Scientist: A phenylalanine sits amid the strands of this site on the F0F1 ATP synthase epsilon subunit from an Alphaproteobacteria bacterium. Our binder is a nanobody, numbered sequentially.

Target: MTKLQFELVSPEGSVLSAQVDSVRVPSSEGEFGALARHSPLMAIIATARDADSPVILEVSNDGTISQYQIEGGFVDVTPLSVSVLATQITKL

Starting binder: EVQLVESGGGLVQTGGSLRLSCTASGSLSSLNAMGWYRQVPGTQYELVAGINSGGTTVYEDSVKGRFTISRDNAKNTLYLQMNSLKPEDTGMYYCAGFSKRLKKLSWGQGTQVTVSS

Folding the sequences together gives this model.
Amino acid sequence: MTKLQFELVSPEGSVLSAQVDSVRVPSSEGEFGALARHSPLMAIIATARDADSPVILEVSNDGTISQYQIEGGFVDVTPLSVSVLATQITKL
Amino acid sequence: EVQLVESGGGLVQTGGSLRLSCTASGSLSSLNAMGWYRQVPGTQYELVAGINSGGTTVYEDSVKGRFTISRDNAKNTLYLQMNSLKPEDTGMYYCAGFSKRLKKLSWGQGTQVTVSS
Repeated sequence: MTKLQFELVSPEGSVLSAQVDSVRVPSSEGEFGALARHSPLMAIIATARDADSPVILEVSNDGTISQYQIEGGFVDVTPLSVSVLATQITKL
Repeated sequence: EVQLVESGGGLVQTGGSLRLSCTASGSLSSLNAMGWYRQVPGTQYELVAGINSGGTTVYEDSVKGRFTISRDNAKNTLYLQMNSLKPEDTGMYYCAGFSKRLKKLSWGQGTQVTVSS
């Protein structure tokens, strides 16, 4: 399975920098999945509507799903990598 | 380390324009993606506009058609042109930049934009 370089960063530093299988991104225009060699795009990360509806990014790697609550950011997708740049990131 | 410094904020009337600038201590071309965020104290940071190294841009819906983000690598500066300003645009504006090499998202100290009615 082809791996995707994924960068998840905040002003405090890198939360994850790894080769992963896929990333499900909660964009303001709808959730999408990013795989290796995905077409280039940029998107704004969705804004939480309230405390009961957190914005969740999912990372799939080797059969394991990792979830992160994120605030304030955007995603930059290239064929080589996906970078999620957020102001706050909490691994769940 | 990349240090970012914003400038160009100020007080302006509704309908006016401002251009924000963000200069970097290192080469701006080393940043894989950059953006402008804004905040009214006590609220969440809101991404206003983003741009990547390939020139692709993204805009928050409320600023589309009014704001333009751009990079000038020769001047080592990121810009935000803000036209048709509204009181709702009032806030502290921050420049942010991501370096994949350093695995770091850098922020400036901010520049205040105040739009009076």

What does G50T+L105S do? Binder G50 grazes target M42, and binder L105 rests on target S10 and P11.

Colleague: The structures and outcomes here are all computed, not measured. Binding is probably unchanged. T50 meets target M42 and F74, that phenylalanine, while S105 hydrogen-bonds to the S10 backbone and touches L85, perhaps offsetting the lost leucine. The parent sequence, our best so far, stays.

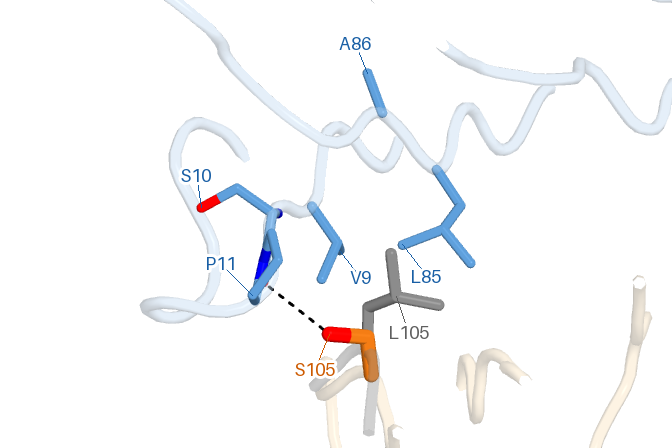
L105S near target S10, P11 and L85, with old side chains gray, new ones orange and target residues blue. These views use one predicted model apiece and draw its polar contacts as dashes; the text counts only contacts that most of the models share.

Scientist: Explain G50A+T56M. In CDR2, T56 lies against target M42.

Colleague: It enhances predicted binding and becomes the parent sequence. A50 touches target F74, and M56 spans P40, L41 and M42. Both plausibly bury more nonpolar surface.

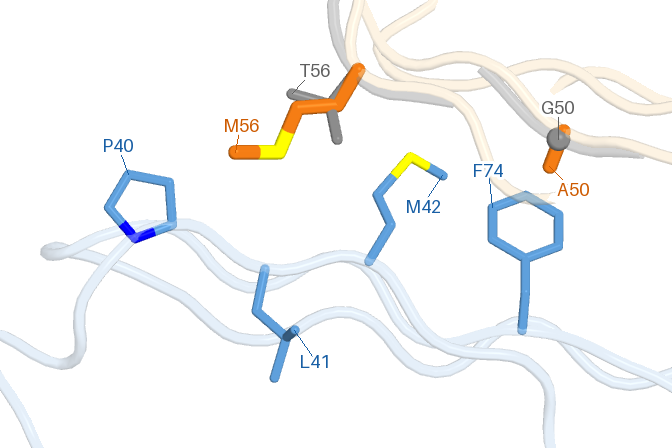
G50A+T56M with target P40, L41, M42 and F74.

Scientist: In CDR3, F98 covers target E7, V9, S83 and L85, and K103 hydrogen-bonds to S17. Is F98R+K103I an improvement?

Colleague: No, a predicted step backward. R98 forms a salt bridge with target E7 but leaves the other three, and I103 pairs backbones with S14. The new bonds apparently don't repay the losses.

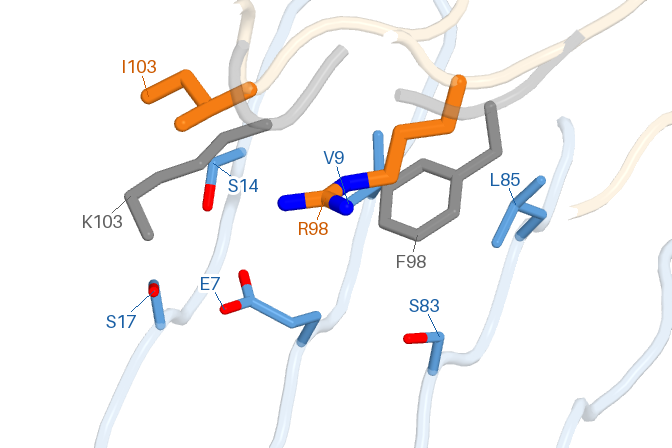
F98R+K103I with target E7, V9, S14, S17 and L85.

Scientist: Does Y59W+K103F help or hurt? Y59 only brushes target I44, and K103 has that S17 bond.

Colleague: It hurts, in the prediction. W59 stays peripheral, while F103 loses the bond and lies against target E7, an acid that probably prefers lysine.

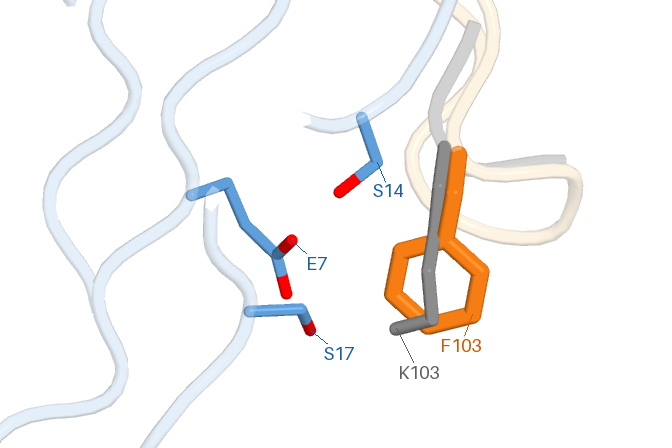
K103F with target E7, S14 and S17.

Scientist: Is binding better after F98G+L102Y? F98 covers the patch around target V9 and L85, and L102 has no lasting contact.

Colleague: Predicted better, yes, so this becomes the parent sequence. G98 hardly reaches the target and Y102 makes no stable contact, but binder Y37 gains a hydrogen bond to the target's G72 backbone. Removing the ring may let the nanobody settle differently.

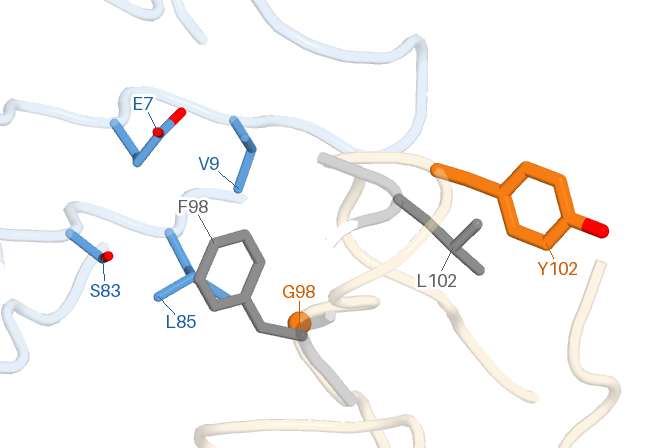
F98G+L102Y with target E7, V9, S83 and L85.

Scientist: What should we expect from V58L+K104F? V58 sits on target M42, A43 and I44, and K104 on G13.

Colleague: Probably much weaker binding. L58 adds target F74, and F104 moves onto V9, S10, P11 and L85. However, binder Y37 loses G72 and binder L47 loses I44, so the bulk may displace the framework.

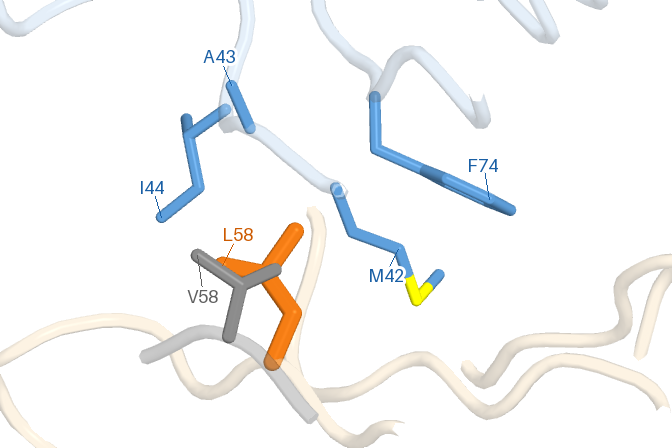
V58L with target M42, A43, I44 and F74.

Scientist: Take T57S+L105N. T57 skims target M42, while L105 now pairs backbones with S10 and contacts P11 and L85.

Colleague: It impairs predicted binding. S57 changes little, but N105 keeps no steady contact, and binder Y37 leaves G72. An amide presumably suits this nonpolar patch poorly.

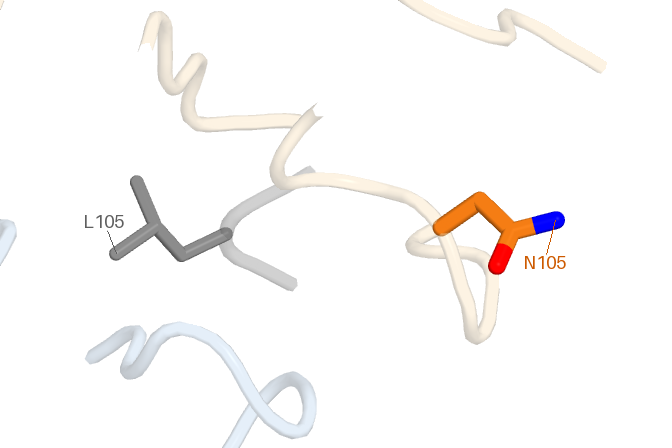
L105N, with the old binder laid onto the new pose and no target residue close enough to draw.

Scientist: Does M56F+V58F beat the parent sequence? Those residues together cover target P40 through I44.

Colleague: No, it is predicted to be far worse. F56 keeps only target M42, F58 keeps A43 and I44, and binder K103 loses a salt bridge with E7. Rigid rings may follow this stretch less well.

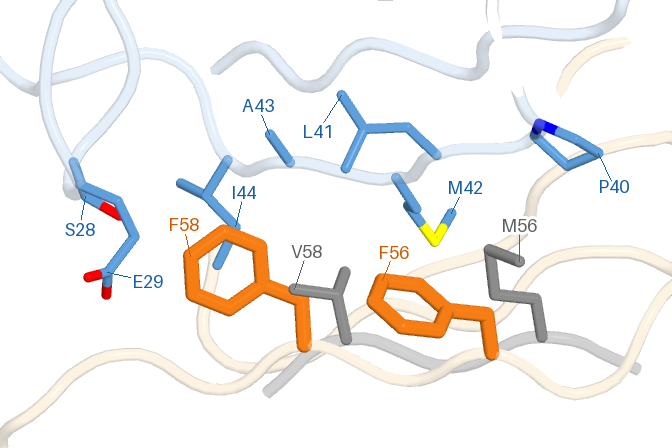
M56F+V58F with target P40 through I44.

Scientist: Which way does L31F+A33Q move binding? In CDR1, L31 has no regular partner, and A33 touches target F74 and D76.

Colleague: It improves the prediction and becomes the parent sequence. Q33 keeps both contacts, reaches target L85 and hydrogen-bonds to D76. F31 finds no partner, so glutamine is the likelier cause, though it isn't tested alone.

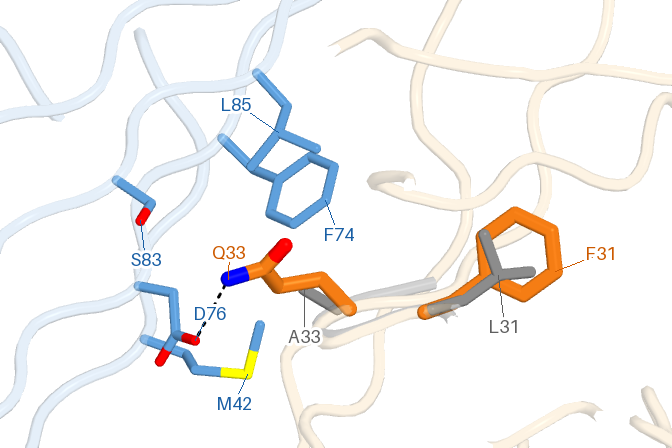
L31F+A33Q with target F74, D76 and L85.

Scientist: Is Q33R+I51K better, or not? Q33 has that D76 bond, and I51 barely reaches target M42.

Colleague: Not. It's predicted worse, although R33 forms a salt bridge with target D76 and a hydrogen bond to S83. The contacts don't explain this. K51 remains marginal, and its charge might disturb the nanobody itself.

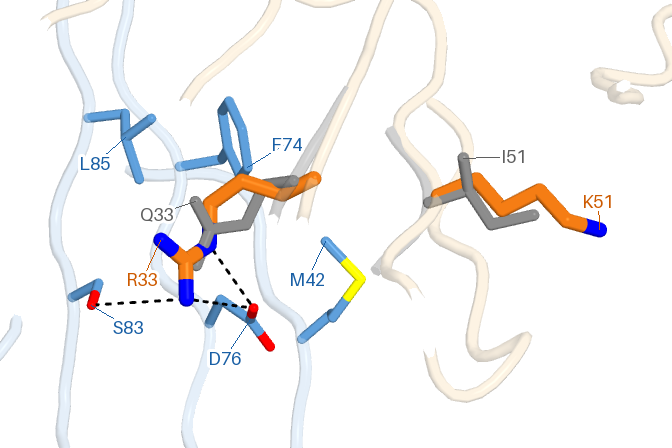
Q33R+I51K with target M42, D76 and S83.

Scientist: What is the outlook for Q33L+A50T? Both old residues touch target F74, and Q33 also bonds to D76.

Colleague: Probably greatly diminished binding. L33 touches target V75, D76 and L85 but loses F74 and the hydrogen bond. T50 keeps F74 and was tolerated earlier, which casts suspicion on placing leucine beside an acid.

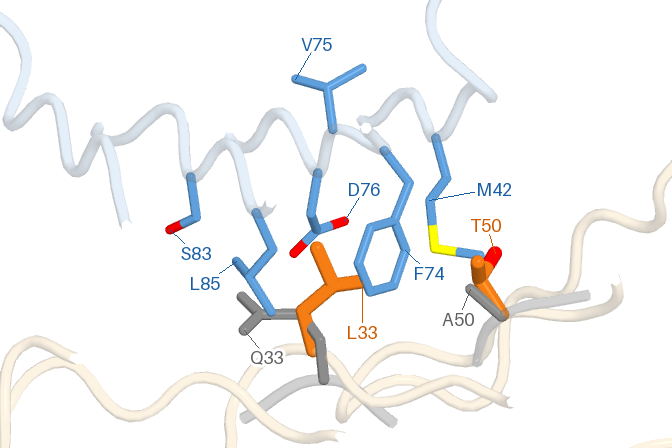
Q33L+A50T with target F74, V75, D76 and L85.

Scientist: Explain I51Y+L105I. I51 grazes target M42, and L105 holds S10, P11 and L85.

Colleague: It weakens predicted binding. Y51 stays marginal, while I105 keeps those contacts and adds target V9 and A86. Nothing there explains the drop, though branching near the backbone might fit awkwardly.

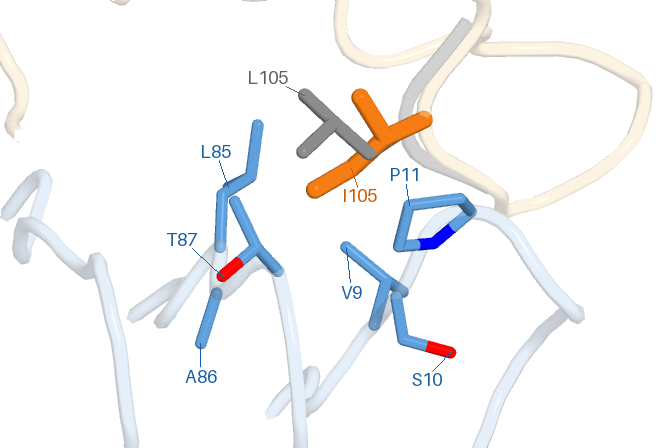
L105I with target V9, S10, P11, L85 and A86.

Scientist: Is Y59L+G98P a step forward? Y59 and G98 only brush target I44 and L85, respectively.

Colleague: No, a step back in the prediction. L59 remains peripheral and P98 presses on target L85, while binder K103 loses its S17 bond. Proline may constrain CDR3 unfavorably.

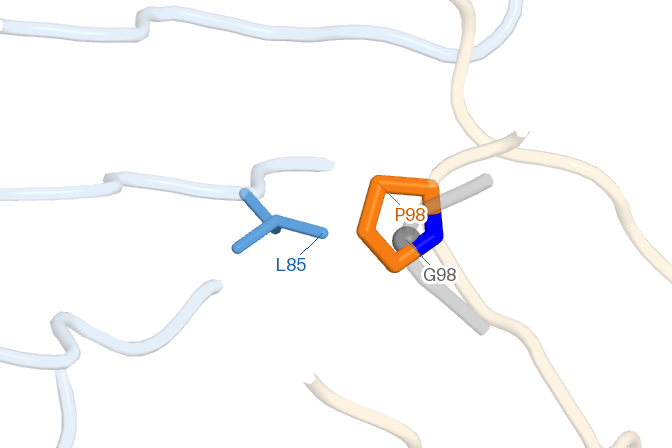
G98P with target L85.

Scientist: Does A50W+I51Y improve or worsen things? A50 touches target F74, and I51 skims M42.

Colleague: It sharply worsens predicted binding. W50 still meets target F74, but binder M56 loses M42 and binder L105 loses L85. I51Y appeared in a milder setback, so I suspect tryptophan wedges the surfaces apart.

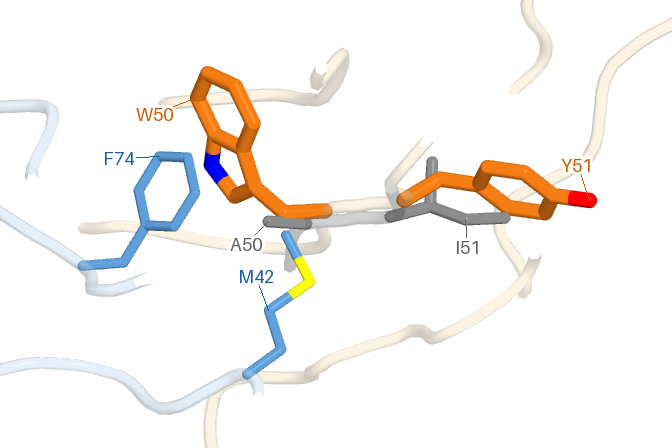
A50W+I51Y with target M42 and F74.

Scientist: And is binding better with A50G+I51S, shrinking the same residues by F74 and M42?

Colleague: Not better; about the same in the prediction, so the parent sequence stays. G50 gives up target F74, but binder Y37 picks it up, perhaps compensating. S51 hardly touches the target.

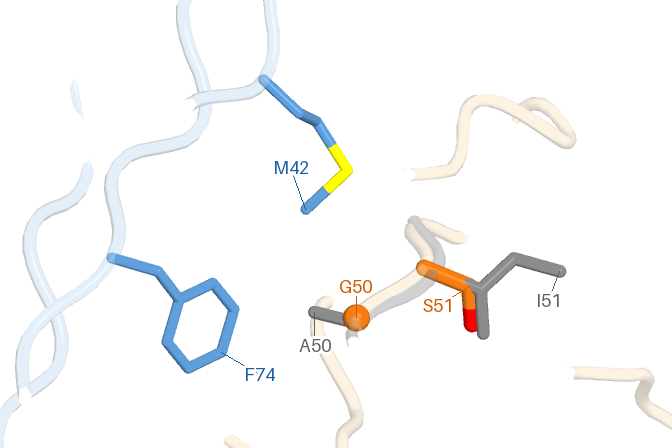
A50G+I51S with target M42 and F74.

Scientist: What is expected of G98S+L105I? G98 grazes target L85, which L105 contacts along with S10 and P11.

Colleague: Probably diminished binding. S98 meets target L85 and I105 adds V9, yet binder Y37 loses G72. Crowding around L85 may be responsible, but either mutation could be the cause.

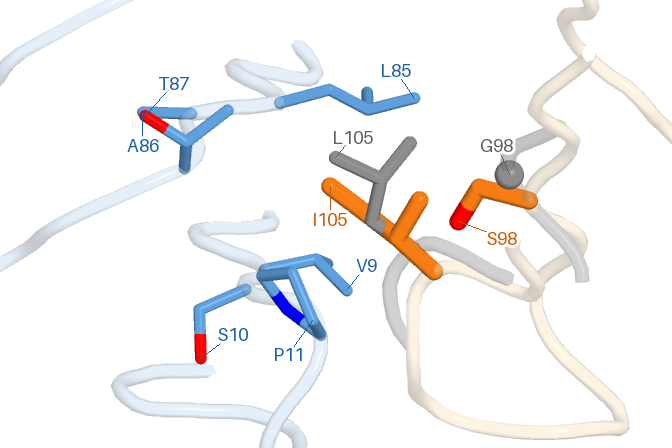
G98S+L105I with target V9, S10, P11 and L85.

Scientist: What does I51T+L105P do? I51 is at the edge of target M42, and L105 has its backbone bond to S10.

Colleague: It severely impairs predicted binding. T51 changes little. P105 shifts to target V9 and G13 without that bond, plausibly because proline has no backbone NH to donate. Binder Y37 and K103 lose hydrogen bonds too.

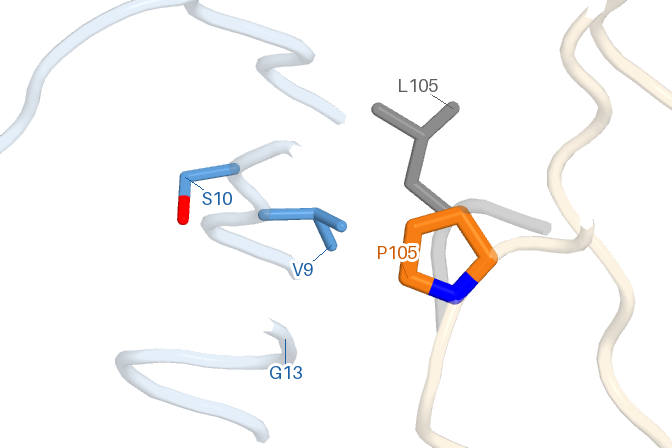
L105P with target V9, S10 and G13, the old binder laid onto the new pose.

Scientist: Is M56V+L105W an improvement? M56 spans target P40 to M42, and L105 covers S10, P11 and L85.

Colleague: No, a large predicted step backward. V56 reaches only target M42, probably being too short. W105 keeps its contacts and adds F74, but binder K104 loses G13, suggesting the ring displaces the loop.

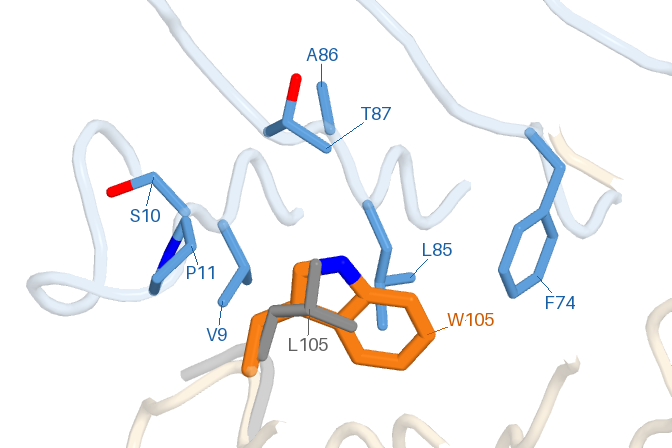
M56V+L105W, shown at position 105 with target S10, P11, F74 and L85.

Scientist: Does Q33Y+L105Y help or hurt? Q33 bonds to target D76, L105 bonds to S10, and both touch L85.

Colleague: It hurts predicted binding badly. Both hydrogen bonds vanish, Y105 leaves target L85, and binder Y37 loses G72. The rings still find contacts, but seem too bulky to preserve the fit.

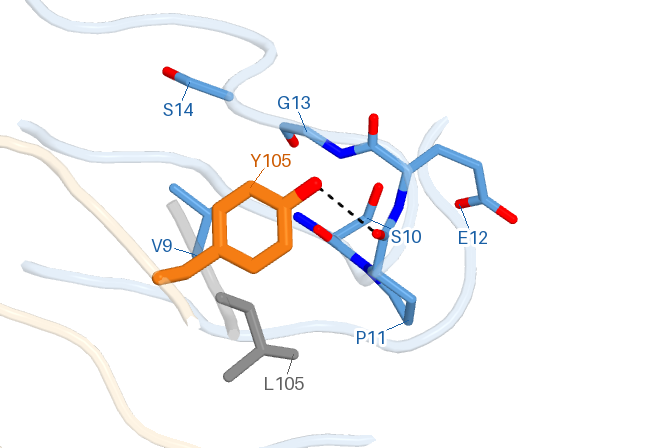
L105Y with target V9, S10 and P11, the old binder laid onto the new pose.

Scientist: Which design comes out best?

Colleague: The one carrying G50A+T56M, F98G+L102Y and L31F+A33Q. It is predicted to bind far better than the start, with a confidently modelled interface.

Final binder: EVQLVESGGGLVQTGGSLRLSCTASGSLSSFNQMGWYRQVPGTQYELVAAINSGGMTVYEDSVKGRFTISRDNAKNTLYLQMNSLKPEDTGMYYCAGGSKRYKKLSWGQGTQVTVSS

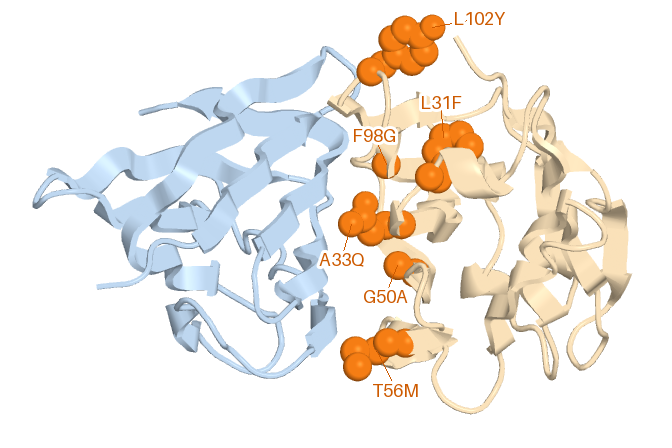
The final complex, with the target pale blue, the binder pale orange and side chains differing from the start as orange spheres.

Scientist: So what does this target want?

Colleague: The predictions favor moderate side chains around target F74: glutamine at binder 33, hydrogen-bonding to D76, and something small at 50. Along target P40 to I44, they favor flexible methionine at 56 and compact valine at 58. In CDR3, they favor glycine at 98, lysine at 103 for target E7 and S17, and leucine at 105, pairing backbones with S10 and covering P11 and L85. Unmutated N52, Y37, L47 and W107 supply further support, at target D76, G72, F74 and P11 respectively.

They disfavor aromatic rings at 33, 50, 56, 58 and 103 to 105, and proline at 98 or 105, although every mutation comes paired, so individual blame is uncertain. Extra contacts or a new salt bridge often accompany weaker predicted binding here, and preserving the existing fit appears to matter more.